# Fitting a minibinder to NADH-quinone oxidoreductase subunit C

The surface this binder covers on bacterial NADH-quinone oxidoreductase subunit C runs across several strands and onto neighboring helices and loops. It mixes aromatic rings and aliphatic side chains with polar and charged groups. The binder is a helical protein of 86 residues.

Target sequence: MDMAINKLQAQFPDEIVDVYEFRGDATVTVKPEKLVEICEFLRDDPETSFRYLSSVSGVDYHPASPRFAATYHLYSHQNRNRIALKAFCANDDAPALPSVVSVWSTADWHEREAYDLVGIKFSGHPDLRRILTPPECEGYHPLRKDYPQEGY

Starting binder: LRELRRRAFRAMRAFNRVYEGPPAAATSPEGRRITREMYRAKVKYFGAPAAAVTDRRRKRDIQKLADRSRIRLDRAEAFAAERARQ

Predicted starting complex, target first:
Amino acid sequence: MDMAINKLQAQFPDEIVDVYEFRGDATVTVKPEKLVEICEFLRDDPETSFRYLSSVSGVDYHPASPRFAATYHLYSHQNRNRIALKAFCANDDAPALPSVVSVWSTADWHEREAYDLVGIKFSGHPDLRRILTPPECEGYHPLRKDYPQEGY
Amino acid sequence: LRELRRRAFRAMRAFNRVYEGPPAAATSPEGRRITREMYRAKVKYFGAPAAAVTDRRRKRDIQKLADRSRIRLDRAEAFAAERARQ
């Protein structure tokens, strides 16, 4: 684990906002602008080799600002370890992040889910459409903290 | 179908709260249980005949999500069974 964090800090020193480490698990918060490049590095570097994207989850920190973030859980079969990346959206009114579909194709479905439920747009996603919510939920994102619990 | 949707959204909210917390929460026994319950709820909701879904494109998308949710549920259950043997 320390190896991946050290490489990220060396390769992307201006992009690392925070590093949290507990019991061998790490979450690295990064600026959103170079998210794709950071993901490509973690996938392709021979020693990190994070070739598996386990999940992309949208998170609503309402009432905090920045309000919206995405959390990316990565796994390296080579090293048998995990790392989490977190990226905050700069604009609470129009939350967006770069899509990582070009890095891991499975991100396609994870990003569509996060868009549908939390409302984070993923720029560059090939087919960003709502899947899970019925038409009466248009304009609403049911996993946001200010969404009525009973919903439609 | 409406009840299955409500259960799926409730399980997804619980899952998201795990990711709001400390980084290790997802790998804790409770976080893993919440993850399995979330995928079970997704499998049931997406796997129900989406009889009210008339849009072929949306129907295809829902089926793909059901298939992916099943795969992830199977992996999570296999991991839990492996740890129970240890």

Every structure here is a computed model, and every outcome is a prediction drawn from those models, not a measurement. Each mutant is built from and compared with the baseline, the best binder so far.

## F46Y

The starting binder has no reliable pose, so the contacts of F46 in its third helix are unknown. Does adding a hydroxyl to the ring help?

Prediction: Affinity is essentially unchanged, and the baseline stays. In the model, Y46 hydrogen bonds to target E113 and rests against L132, without a net benefit.

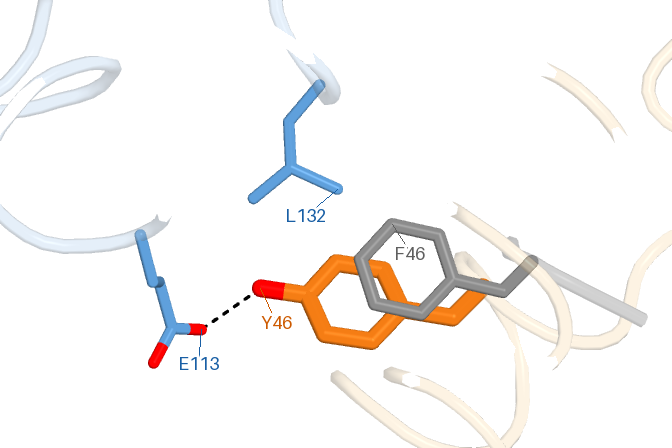
F46Y, with the old side chain in gray, the new one in orange, and target E113 and L132 in blue. The close-ups each come from a single predicted structure, whose polar contacts are dashed; the text counts only contacts that most of the models share.

## F79E

Binder F79, in helix 4, likewise has no known partners. What happens when it becomes an acid?

Prediction: The mutation is expected to be harmless, but it is not kept. The binder still lacks a dependable pose, leaving no contacts to interpret.

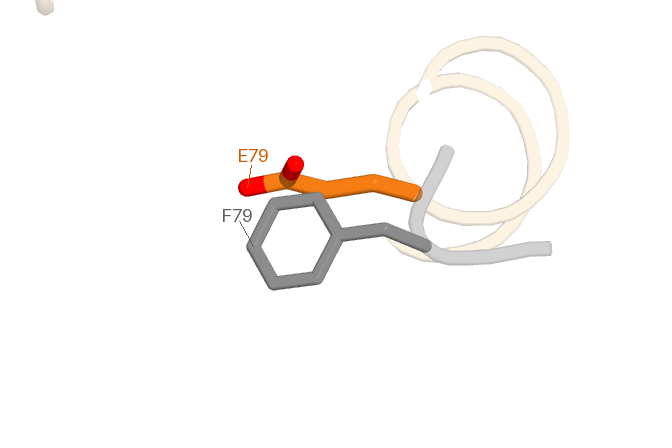
F79E, with no target residue near enough to draw.

## R68L and R72E

Two arginines lie a turn apart on binder helix 4, their contacts also unknown. What if one becomes leucine and the other glutamate?

Prediction: Computed affinity rises, and this mutant becomes the baseline. L68 packs against target T106 and H110, while E72 hydrogen bonds to target Y52 and S54. Leucine plausibly suits the helical surface and a carboxylate the strand's hydroxyls, but neither mutation can be credited alone.

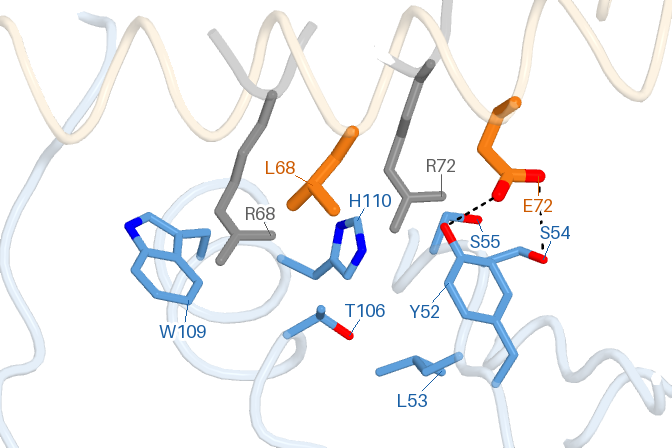
R68L and R72E near target Y52, S54, T106, W109 and H110.

## F46Y with L68 and E72

In this baseline, binder F46 lies against target L132. How does tyrosine fare here?

Prediction: This time modeled affinity increases, and Y46 is carried forward. It keeps the L132 contact and both packs against and hydrogen bonds to target E113, although binder N16 loses a bond to the backbone of target G58. The hydroxyl may pay off only once the rest of the binder is settled.

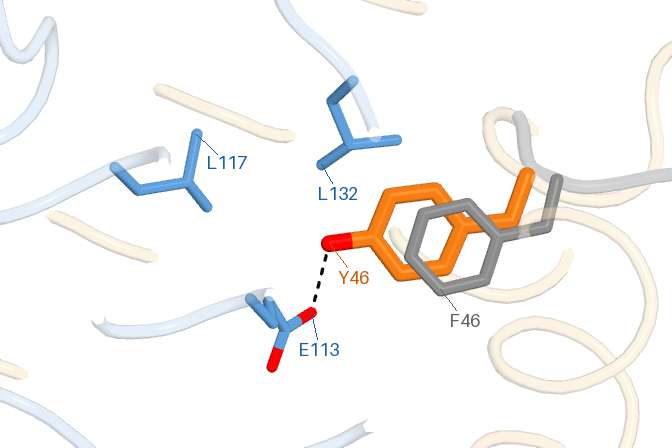
F46Y beside target E113, L117 and L132.

## R58M and E72N

On binder helix 4, R58 hydrogen bonds to the target backbone at I131, L132 and T133, and E72 to target Y52 and S54. What does removing both charges do?

Prediction: Expected affinity holds steady, as does the baseline. M58 packs against target L132, and N72 bonds to target Y52 and the backbone of S54. These substitute contacts, with small shifts elsewhere, may offset the lost bonds.

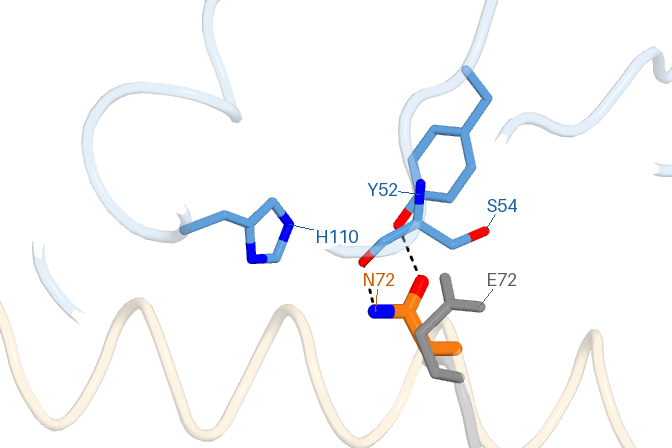
E72N with target Y52, S54 and H110.

## K64I

Binder K64, on helix 4, leans on target W109. Does a branched hydrocarbon change anything?

Prediction: The swap is predicted to be harmless, and K64 stays. Isoleucine covers the same tryptophan, suggesting that this contact depends on the side chain's carbons more than its charge.

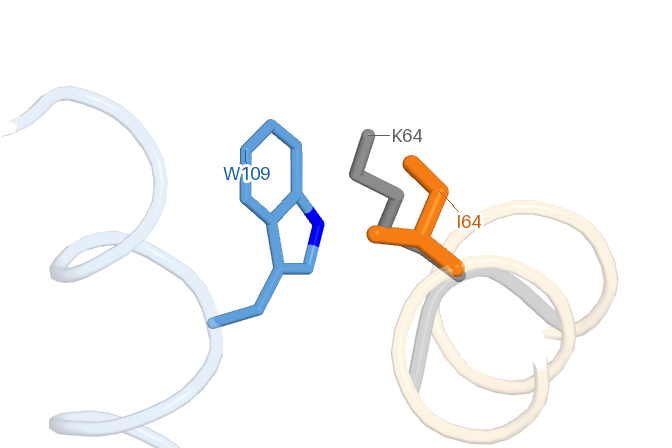
K64I against target W109.

## E72D

Binder E72 reaches target Y52 and S54 with hydrogen bonds. What if it is one carbon shorter?

Prediction: Computed affinity hardly moves, so E72 remains. Aspartate keeps the bond to Y52 and touches S54 without bonding to it. That second bond may be dispensable, or balanced by new bonds from binder N16 and R83 to the target backbone.

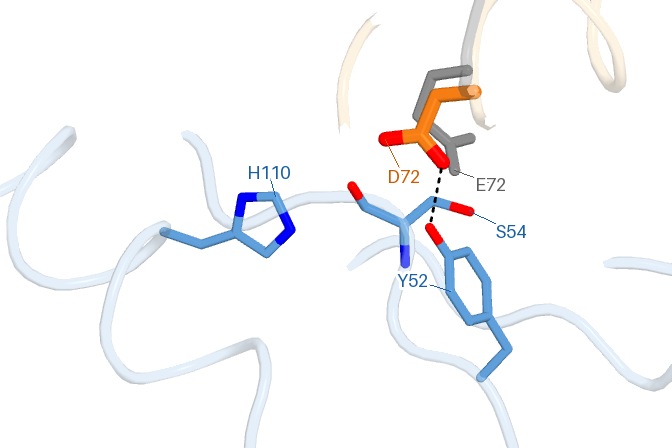
E72D near target Y52, S54 and H110.

## F15Y

F15, in binder helix 1, only grazes S57 and H73 on the target's strands. What does a hydroxyl do here?

Prediction: Modeled affinity rises, and Y15 joins the baseline. It hydrogen bonds to target H73, while binder P23 gains contact with target T27. The hydroxyl probably reaches a polar partner that phenylalanine cannot use.

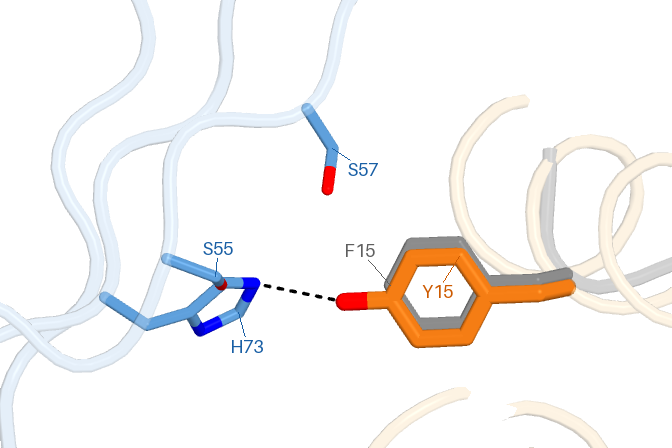
F15Y with target S55, S57 and H73.

## P49L

P49, in binder helix 3, makes no lasting contact with the target. Does leucine make a difference?

Prediction: Expected affinity increases sharply, and L49 is kept. It merely brushes target L132, so contacts do not explain the gain. One possibility is that removing proline, which lacks a backbone amide hydrogen, steadies the helix.

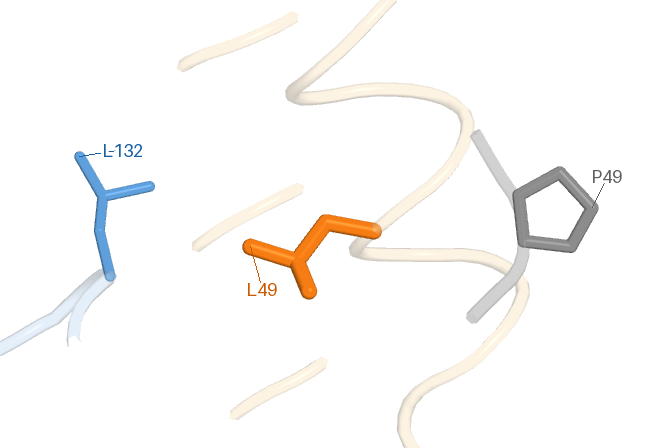
P49L near target L132, with the old binder laid onto the new pose.

## R32Y and R75L

Binder R32, in helix 3, sits near the like charge of target R82, while binder R75, in helix 4, packs against target Y52 and Y75. How do tyrosine and leucine compare?

Prediction: Together they leave computed affinity about level, and neither is kept. Y32 hydrogen bonds to target D25, but L75 only skims target Y52, S54 and Y75. Relief from repulsion at one site may cancel looser packing at the other.

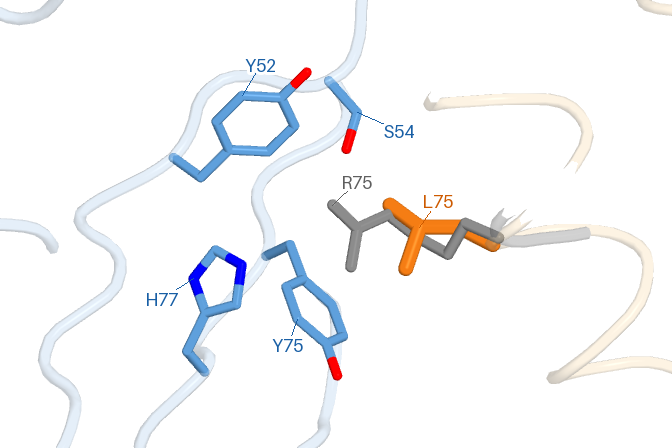
R75L among target Y52, S54, Y75 and H77.

## D61Y

D61, on binder helix 4, forms salt bridges with target R112 and R129, hydrogen bonds to W109 and touches I131. What happens with an aromatic ring in its place?

Prediction: Modeled affinity falls steeply, and D61 stays. Y61 packs against target W109, R112 and I131 and bonds to D108, but both salt bridges disappear. Extra packing seems a poor trade for a negative charge beside two arginines.

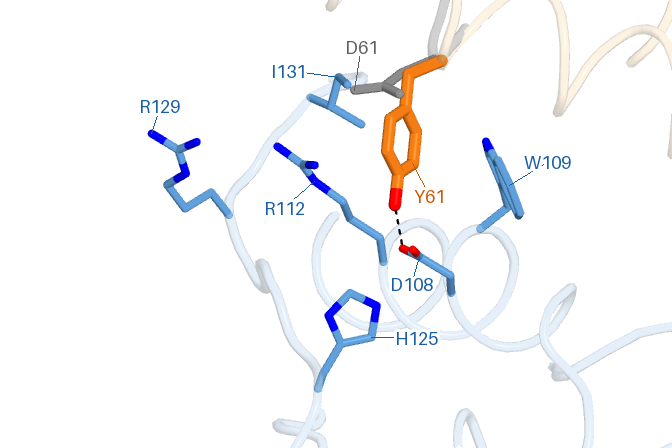
D61Y amid target D108, W109, R112, R129 and I131.

## Y15S and Y45L

In the current baseline, binder Y15 only lightly touches target S57 and H73, and binder Y45, in helix 3, has no consistent target partner. What if they become serine and leucine?

Prediction: The pair is predicted to be harmful and is dropped. Neither new residue holds a target contact. Binder Y19 loses its packing with target T71, and binder D61 its bridge to target R129. Either ring might support the interface indirectly, but their effects cannot be separated.

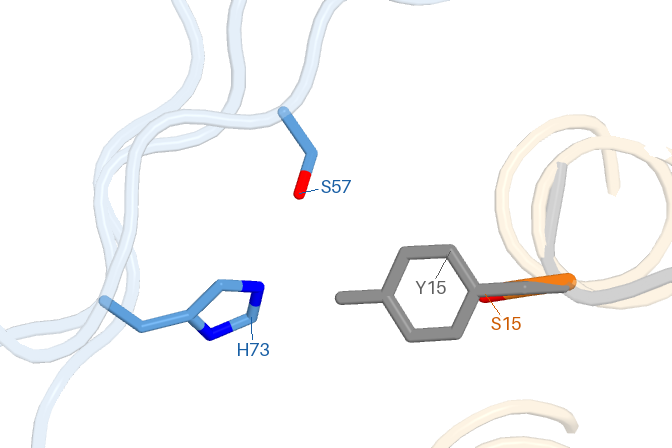
Y15S with target S57 and H73.

## A24Y and D61Q

A24, in binder helix 2, rests on target Y20, while binder D61 bridges target R112 and R129. How does a mutant with tyrosine and glutamine fare?

Prediction: Computed affinity decreases greatly, so the baseline stands. Y24 contacts target Y20 and F22. Q61 packs against target W109 and I131 but loses the salt bridges and the bond to W109. As with D61Y, the missing charge is a likely cause, though A24Y may contribute.

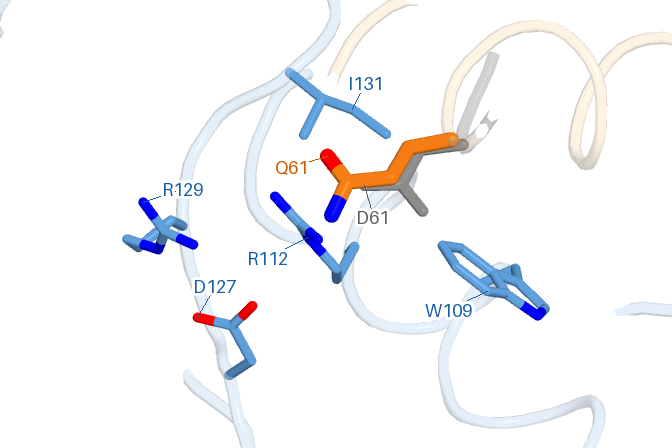
D61Q near target W109, R112, R129 and I131.

## I71V

Binder I71, on helix 4, makes glancing contact with target Y52. Does trimming one carbon matter?

Prediction: The mutation is expected to be harmless and is not adopted. Valine touches Y52 just as lightly, consistent with a position at the rim of the interface.

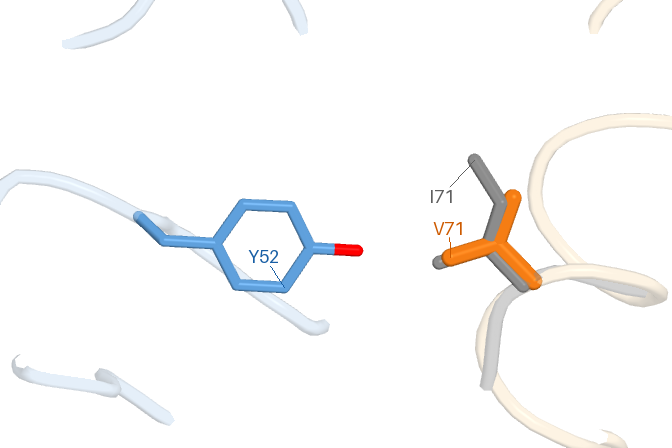
I71V beside target Y52.

## F9I

F9, in binder helix 1, nestles among target L117, P142, L143 and Y152. How does isoleucine suit this patch?

Prediction: Modeled affinity falls, and F9 is retained. I9 still contacts target P142 and L143 but misses L117 and Y152. The ring probably spans the patch better, although contacts also shift elsewhere, including loss of the bridge from binder D61 to target R129.

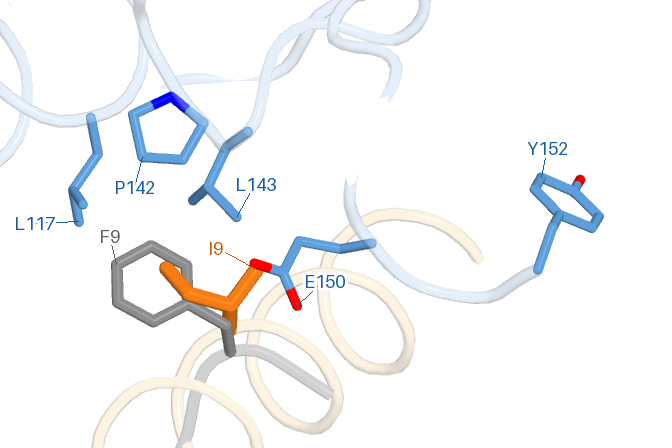
F9I with target L117, P142, L143 and Y152.

## P23I and E72L

P23, in binder helix 2, packs against target Y20 and T27, while binder E72 bonds to target Y52 and S54. What do two branched hydrophobic residues do?

Prediction: The combination is predicted to be very harmful and is set aside. L72 loses the hydrogen bonds. I23 contacts target D25, H73, R82 and A84 and makes a backbone hydrogen bond with target T27, while binder A24 and T27 lose their packing. Either the missing polar bonds or a displaced helix 2 could be responsible.

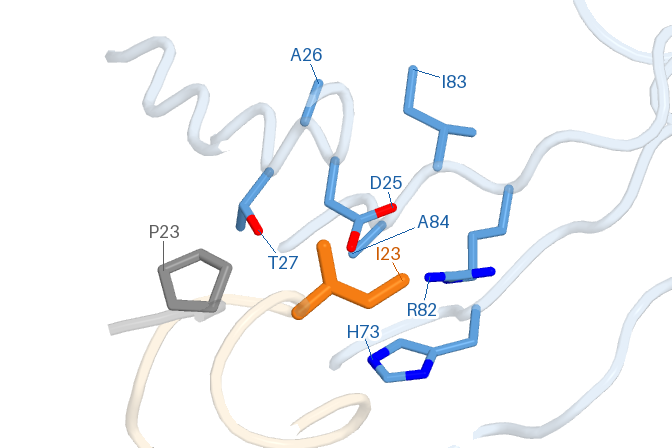
P23I near target D25, T27, H73, R82 and A84, with the old binder laid onto the new pose.

## The resulting design

The best design is the baseline reached with P49L, which also carries F15Y, F46Y, R68L and R72E. Its predicted affinity is far above the start's, and its interface is modeled with confidence.

Final binder: LRELRRRAFRAMRAYNRVYEGPPAAATSPEGRRITREMYRAKVKYYGALAAAVTDRRRKRDIQKLADLSRIELDRAEAFAAERARQ

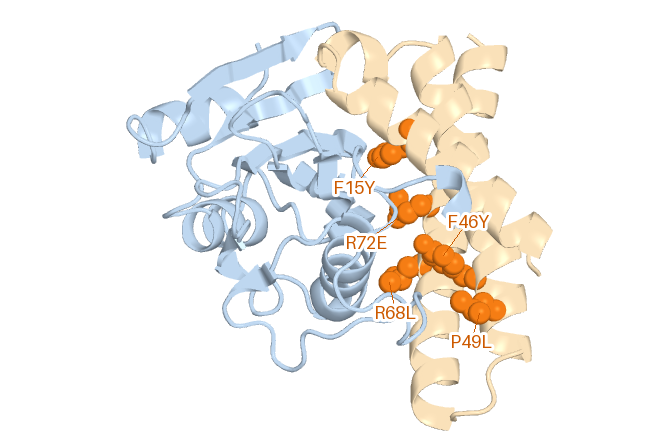
The final complex, with the target pale blue, the binder pale orange and side chains that differ from the start as orange spheres.

## What this target wants

The predictions favor an acid at binder position 61, facing target R112 and R129. Further along helix 4, they favor nonpolar packing: L65 against target W109, I131 and L132, and L68 against target T106 and H110. Position 72 appears to suit a hydrogen bond partner for target Y52, whether glutamate, aspartate or asparagine.

On binder helix 1, the models prefer phenylalanine at 9, spanning the patch around target L143, and tyrosine at 15, near target H73. Binder M12, Y19 and E20 also contribute contacts, though no mutant tests them. On helix 3, the preference is for tyrosine at 46, bonding to target E113 once the binder is seated, and leucine at 49.

Binder positions 64 and 71 tolerate the swaps tried. The predictions argue against proline at 49, a neutral residue at 61 and a smaller side chain at 9. They also disfavor Y15S with Y45L and P23I with E72L, although those warnings apply only to the pairs.